User: The target is a DUF4440 domain-containing protein, and the binder is a 76-residue minibinder.

Target sequence: MKKLLLLFCILLTINAISQTEAADKEAILSVLKTQEKAWNQNDLEGFMQGYWKSDSLKFYGSKGVTNGWQKTLDNYRKGYPSKEYTGTLSFTIEAITKIEDDSYYVMGQFHLVRDVGNANGVFLIIFRKIEGEWKVIADLSC

Starting binder: SEEEHEEIEAFIERKEPIVEELLRGVIEEAAGEDPDEEQEAENEALLERLLVSFRREMRPMLRRRRARNGGAPLSQ

Computed backbone of the complex, before any changes:
Amino acid sequence: MKKLLLLFCILLTINAISQTEAADKEAILSVLKTQEKAWNQNDLEGFMQGYWKSDSLKFYGSKGVTNGWQKTLDNYRKGYPSKEYTGTLSFTIEAITKIEDDSYYVMGQFHLVRDVGNANGVFLIIFRKIEGEWKVIADLSC
Amino acid sequence: SEEEHEEIEAFIERKEPIVEELLRGVIEEAAGEDPDEEQEAENEALLERLLVSFRREMRPMLRRRRARNGGAPLSQ
Repeated sequence: MKKLLLLFCILLTINAISQTEAADKEAILSVLKTQEKAWNQNDLEGFMQGYWKSDSLKFYGSKGVTNGWQKTLDNYRKGYPSKEYTGTLSFTIEAITKIEDDSYYVMGQFHLVRDVGNANGVFLIIFRKIEGEWKVIADLSC
Repeated sequence: SEEEHEEIEAFIERKEPIVEELLRGVIEEAAGEDPDEEQEAENEALLERLLVSFRREMRPMLRRRRARNGGAPLSQ
């Protein structure tokens, strides 16, 4: 009796942990889908809502690190001044890996289809759960 | 090809220190201010596992990116 109850409790705990991770990954994917939508509407500020609105946000691009949400948005506005430059964005998500209960990293590819020239790259981004919402706190895009 | 392999490994080697620093920062923040020896060992083991995963996933992604860019070198 007691050994069966212990095994049952262990199985329930394993299942609850698996469902929590699945829910986290689904929420993170939803943020990325919302970002795709905003970008594809030429709404760079909407795209930036997926990022942690903080001076501590770190964005690693081709020219080094940009510190802060506002500076990152400013750089996007300079590099993508119109729909001809924003084009059509899609993500290919390759991995979502748990770091700890409130943080994951995502590895994937971005694809831009644009009349001014297509672009493809890879990224690693770190999500943290902040005040109940998943936000990108660090982004390494190449 | 041998050129492709060397280029991909060089790219990973350039980016890994940045990834390591970011992951270490997240792990250490979650562990708190004063980890004992056991916690430090667990943090380092976790970091190593995440870096192994990073390298494993990055290689096929870089091959696909290179193919999409017409075989152009990974330059940076």

Where on the target does it sit?

Model: The site is made almost entirely of beta strands. The target offers nonpolar and aromatic side chains, including Y60, I99, Y105, M107, V122, L124 and I126, along with charged ones such as E94 and R128. The binder lays two helices against them, with contacts running from F11 to A30 in helix 1 and from L50 to R68 in helix 2. All structures and effects on binding here are computed estimates, not measurements. Each mutant is compared with the reference, the best design so far, which is initially the starting binder.

User: Does E29K disrupt the binder's association with the target?

Model: Yes, association is predicted to be disrupted. E29, in helix 1 of the binder, forms a salt bridge with the target's R128. Lysine still lies against that arginine, but it puts two positive charges close together, and their repulsion is the likely cost. The reference keeps E29.

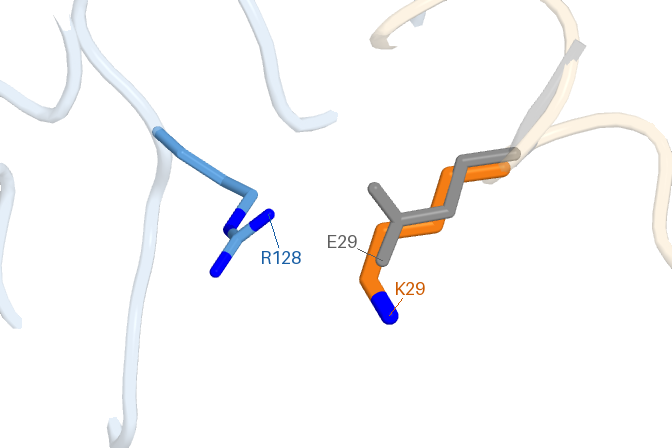
E29K beside target R128, with the old side chain in gray, the new one in orange and the target residue in blue. Only one of the repeated predictions is pictured each time, with dashes for its possible hydrogen bonds; the description keeps to bonds found in a majority of the models.

User: Hypothetically, would S53V make this binder worse at binding the target or better?

Model: Far worse, by prediction. The binder's S53, in helix 2, only grazes target Y105. The valine mutant cannot be placed reliably on the target, so its contacts offer no explanation. A beta-branched side chain might crowd this spot or suit the helix poorly, but that is conjecture. Serine stays.

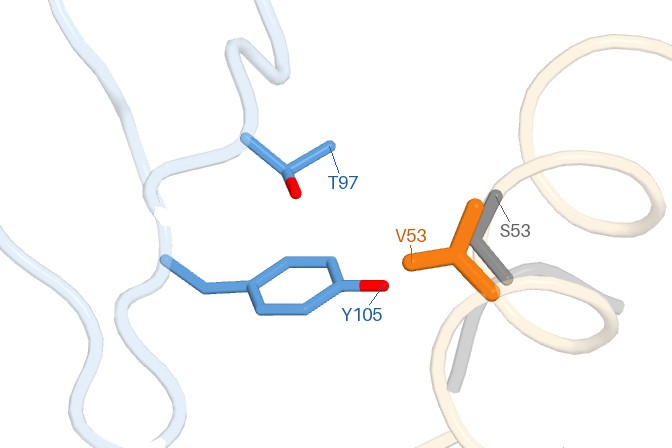
S53V with target T97 and Y105.

User: What happens to binding if we go with V26N?

Model: Predicted binding gets much weaker. V26 in binder helix 1 rests against the target's I99 and I126. Asparagine gives up both for a hydrogen bond to target S103, while binder E29 gains packing against target R128. These additions apparently cannot make up for losing nonpolar contact with the isoleucines, so V26 is retained.

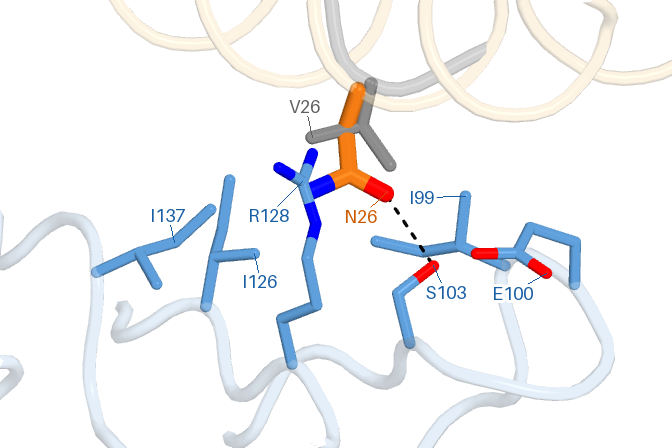
V26N among target I99, E100, S103, I126, R128 and I137.

User: Does R65K disrupt the association?

Model: No, modelled association is essentially unaffected. R65 in binder helix 2 lies against target G121 and V122, and lysine keeps only the V122 contact. Nearby, the binder's R68 shifts a hydrogen bond from target Q109 to N120. One long, positive side chain seems to stand in for the other, and the reference is unchanged.

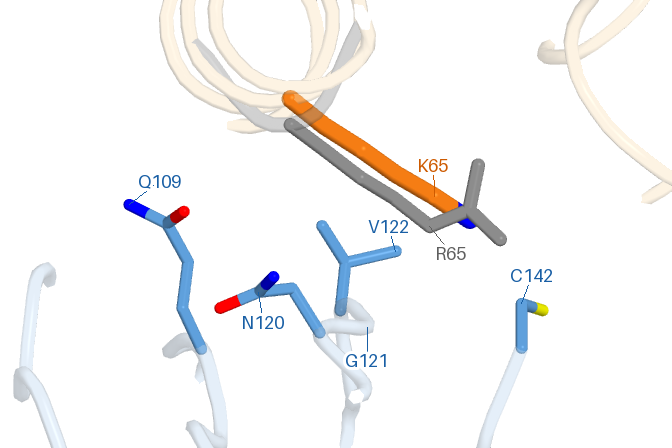
R65K with target Q109, N120, G121, V122 and C142.

User: Would E57M make the binder worse or better?

Model: Better, according to the prediction. The binder's E57, in helix 2, sits against target A95 and M107, both nonpolar. Methionine keeps those contacts and also reaches target E94. Elsewhere, binder R65 gains a hydrogen bond to the backbone of target C142, and binder R68 loses its bond to target Q109. An uncharged, flexible side chain probably suits a greasy patch beside an acid better than glutamate does. This mutant becomes the reference.

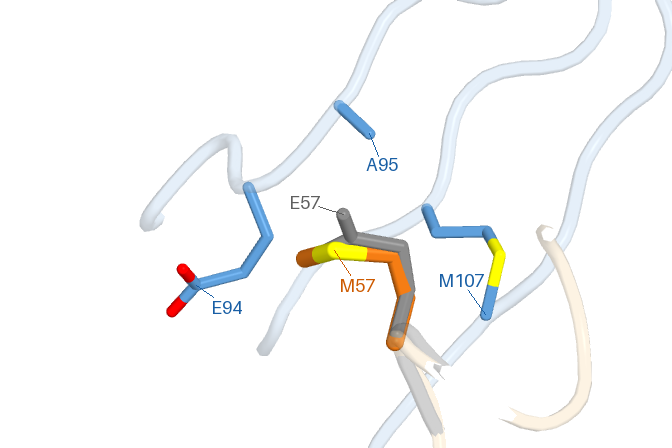
E57M with target E94, A95 and M107.

User: What happens to binding with L50F?

Model: It is expected to get much weaker. L50 in binder helix 2 nestles against target I99 and Y105 and makes a backbone hydrogen bond to Y105. Phenylalanine touches both and adds target T97, but the hydrogen bond disappears, and binder L23 loses contact with I99. The larger ring may disturb the fit of both helices here. L50 stays.

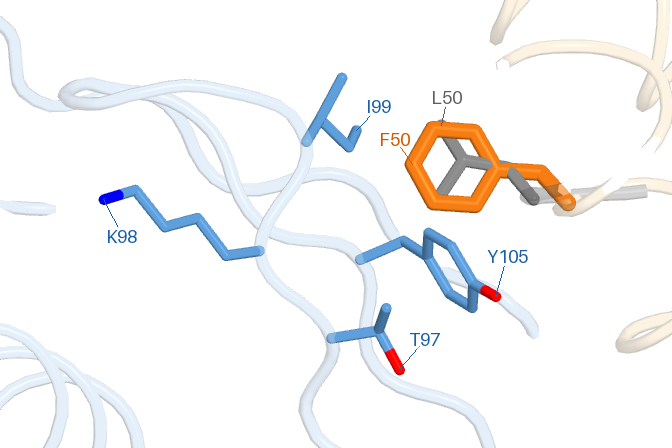
L50F with target T97, K98, I99 and Y105.

User: Does R68Y disrupt the binder's association with the target?

Model: No, computed association is about the same. In the reference, R68 in binder helix 2 leans on target H111 and N120, and tyrosine does likewise. That suggests this contact does not depend on a positive charge. The edit is not carried forward.

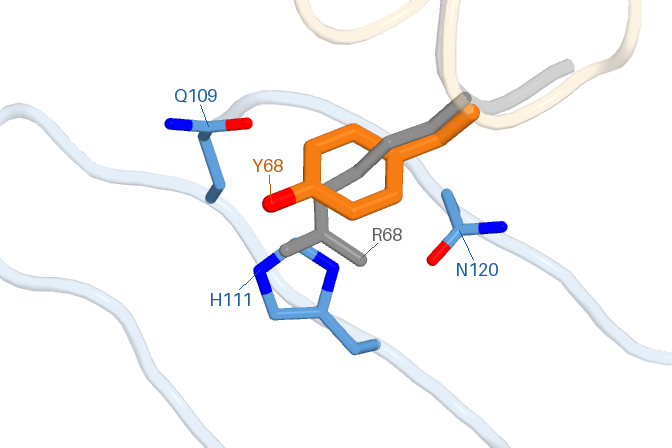
R68Y with target Q109, H111 and N120.

User: Hypothetically, would A31S make binding worse or better?

Model: Neither, as predicted. Position 31 in binder helix 1 makes no consistent contact with the target as alanine or as serine, so the added hydroxyl presumably has little to act on. The reference keeps alanine.

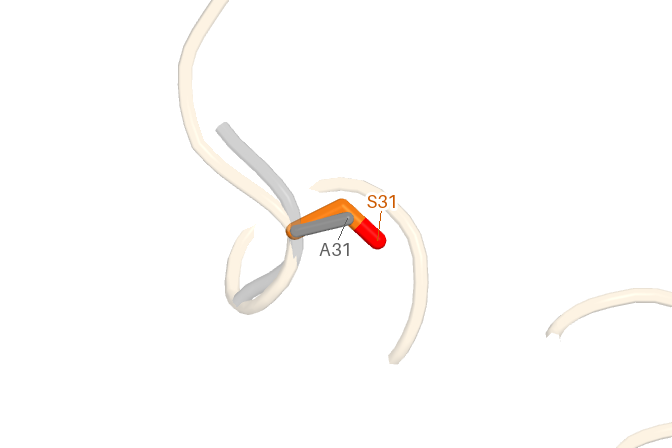
A31S, with no target residue near enough to be drawn.

User: What happens if we go with L22M?

Model: Modelled binding gets much weaker. The binder's L22, in helix 1, fits against target Y60, I126 and A138. Methionine keeps all of these and extends to target D139 and L140, so the contacts do not explain the drop. Touching more residues does not necessarily mean a better fit. Leucine stays.

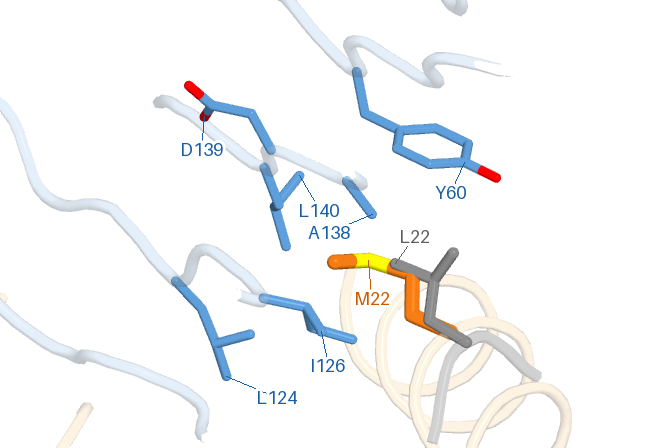
L22M with target Y60, L124, I126, A138, D139 and L140.

User: Does A30K disrupt the association?

Model: No, association is predicted to be promoted. A30 in binder helix 1 touches target E100. Lysine preserves that contact and reaches D102, in a target loop, to form a salt bridge. Binder F54 also gains a backbone hydrogen bond to target Y105. A long, positive side chain plausibly complements this acidic patch. The new reference carries A30K/E57M.

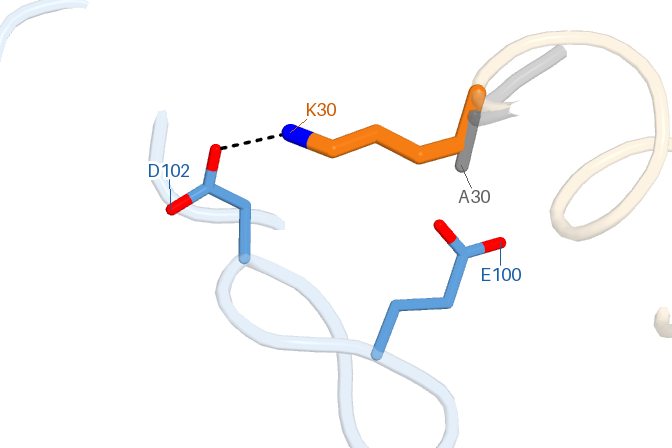
A30K with target E100 and D102.

User: Would R65Y make this binder worse or better?

Model: Better, in the prediction. The binder's R65 contacts target G121 and V122 and hydrogen-bonds to the backbone of C142. Tyrosine trades that bond for one to the backbone of target N120, and lies across Q109, N120, G121 and V122.

Other contacts shift too. Binder F11, I18 and N69 gain packing with target V122, L140 and N120, respectively, while binder K15, M57 and R68 lose it with target L140, E94 and N120. Since lysine here makes little difference, the benefit may come from the broad ring and its hydroxyl. The reference is now A30K/E57M/R65Y.

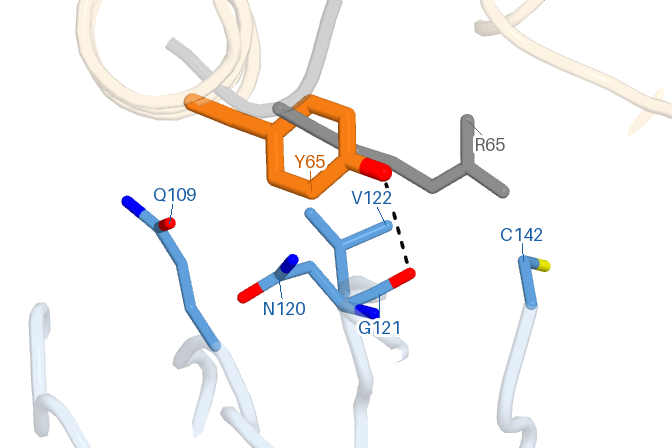
R65Y with target Q109, N120, G121, V122 and C142.

User: What happens to binding if we go with M61R?

Model: Predicted binding falls sharply. M61 in binder helix 2 is seated among target E94, M107, G108 and V122. Arginine engages only E94, through packing, a salt bridge and a hydrogen bond to its backbone. Binder L62 and Y65 also lose target V122, and binder F54 loses its backbone bond to target Y105. The charge pair seems a poor exchange for so much nonpolar packing. M61 is kept.

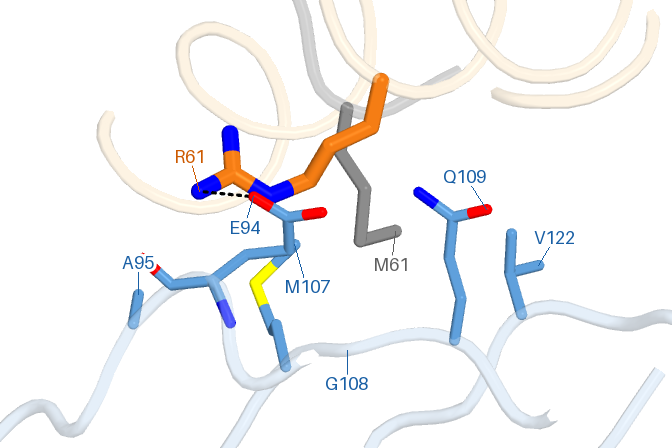
M61R with target E94, A95, M107, G108, Q109 and V122.

User: Does I18V disrupt the association?

Model: No, association is expected to be roughly unaffected. I18 in binder helix 1 contacts target Y60 and L140, and valine still reaches both despite being one carbon smaller. Either branched, nonpolar side chain appears adequate. The reference retains isoleucine.

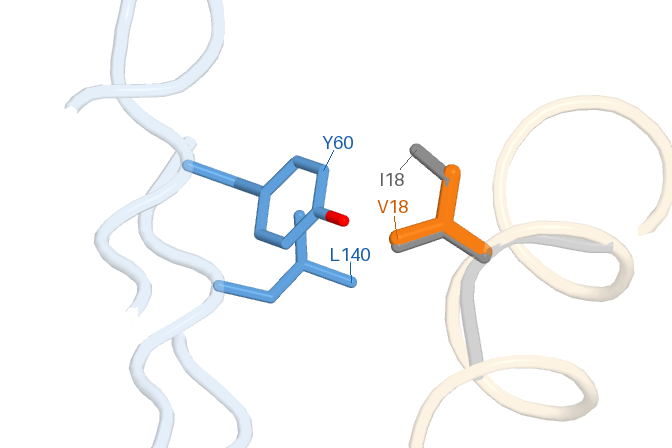
I18V with target Y60 and L140.

User: Hypothetically, would N69H make binding worse or better?

Model: Neither better nor worse, as computed. N69 in binder helix 2 touches target N120 and hydrogen-bonds to it. Histidine keeps the contact without the bond, while binder R68 gains a hydrogen bond to target T92. These polar changes may offset each other, or may each matter little. N69 stays.

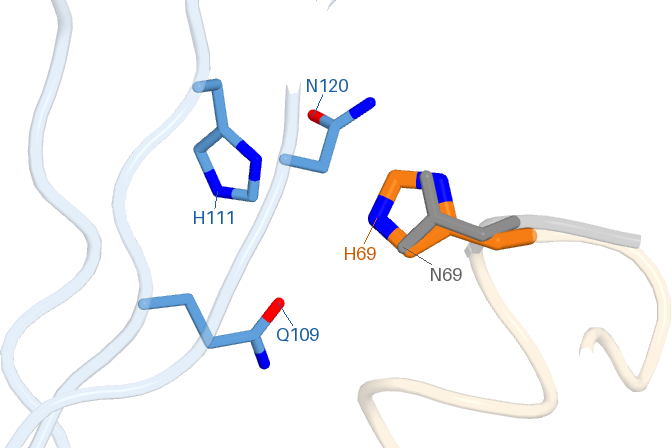
N69H with target Q109, H111 and N120.

User: What happens if we make L22M on the current reference?

Model: Nothing really; predicted binding is roughly unchanged. Here the binder's L22 contacts target Y60 and A138, and methionine adds I126, D139 and L140. Binder E21 gains a hydrogen bond to target Y60 and binder M57 reaches target Y105, while binder V26 loses target I99.

The same edit is very costly in the design lacking A30K/R65Y, although methionine touches the same target residues in both. Its effect therefore seems to depend on the surrounding interface. Leucine remains in the reference.

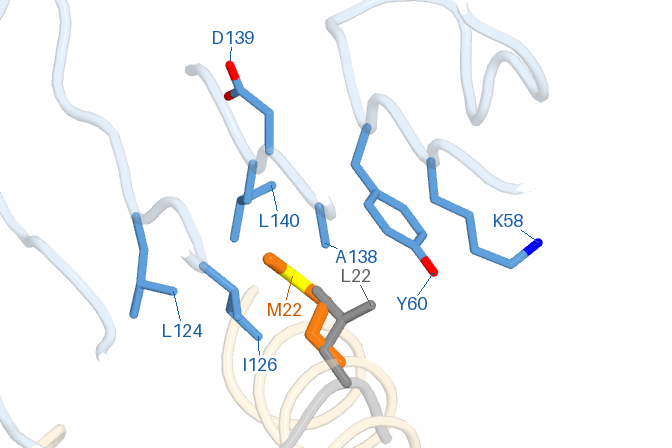
L22M with target K58, Y60, L124, I126, A138, D139 and L140.

User: Does E29Q disrupt the binder's association with the target?

Model: No, modelled association is about the same. The salt bridge between binder E29 and target R128 becomes a hydrogen bond from glutamine. Together with E29K, this suggests that R128 accepts an acidic or a neutral polar partner, but disfavors a positive one. The reference keeps glutamate.

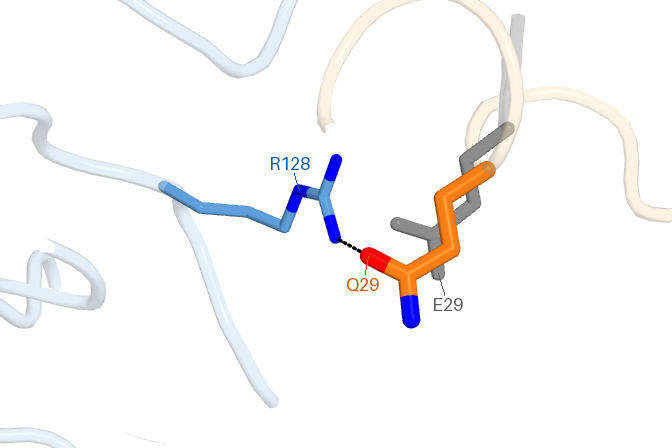
E29Q beside target R128.

User: Would I27R make the binder worse or better?

Model: Much worse, by prediction. I27 in binder helix 1 only brushes target I99 and E100, and arginine keeps just a glancing contact with E100. The larger changes are elsewhere: binder V26 loses target I99 and binder L50 loses its packing against target Y105, though V26 gains a backbone hydrogen bond to target R128. The long, charged side chain may unsettle the neighboring nonpolar cluster. I27 stays.

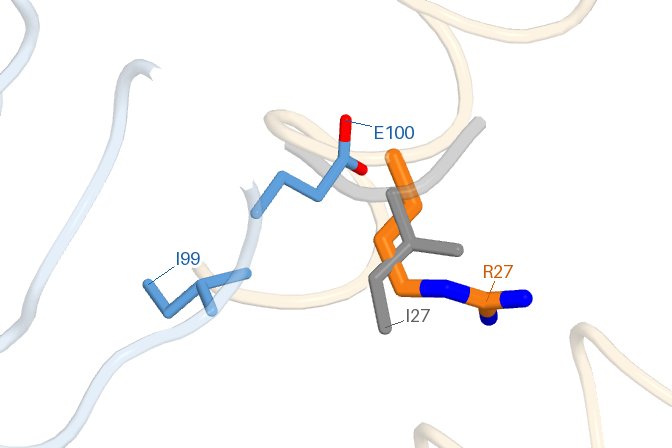
I27R with target I99 and E100.

User: Which design is best overall?

Model: The A30K/E57M/R65Y mutant. Its predicted binding is far better than the starting binder's, and its interface is modelled with confidence.

Final sequence: SEEEHEEIEAFIERKEPIVEELLRGVIEEKAGEDPDEEQEAENEALLERLLVSFRRMMRPMLRRYRARNGGAPLSQ

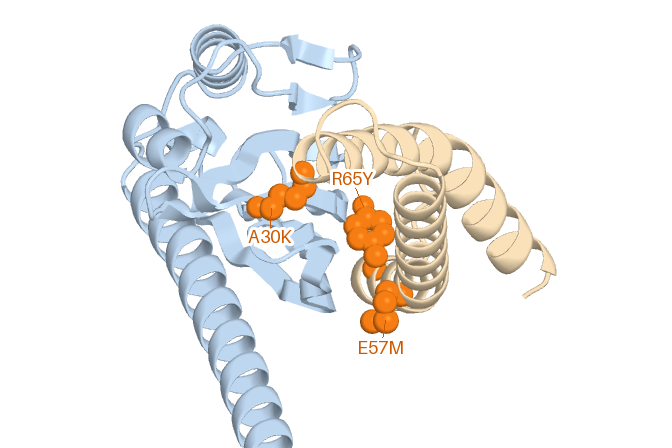
The whole final complex, with the target in pale blue, the binder in pale orange and the side chains of A30K/E57M/R65Y as orange spheres.

User: What does this target want from a binder?

Model: The predictions favor a closely fitted nonpolar face across the target's strands. Binder V26 and L50, alongside L23, cover the target's I99, Y105 and I126, while binder M61, alongside F54 and L62, covers M107, V122 and L124. Within that face, they favor a small nonpolar residue at 26, leucine at 50 and methionine at 61. Leucine is the safer choice at binder position 22, and either isoleucine or valine serves at 18.

Around that core, they favor methionine at binder position 57 against target A95 and M107, tyrosine at 65 across the target's N120 to V122, and lysine at 30 facing target D102. Binder position 29 can be acidic or neutral and polar, and positions 31, 68 and 69 tolerate the edits tried.

They disfavor a positive charge facing target R128 and, in the binder, asparagine at 26, phenylalanine at 50 and arginine at 61, even though each makes a new contact. They also disfavor arginine at 27 and valine at 53, so even a position with little direct contact may not be free to change.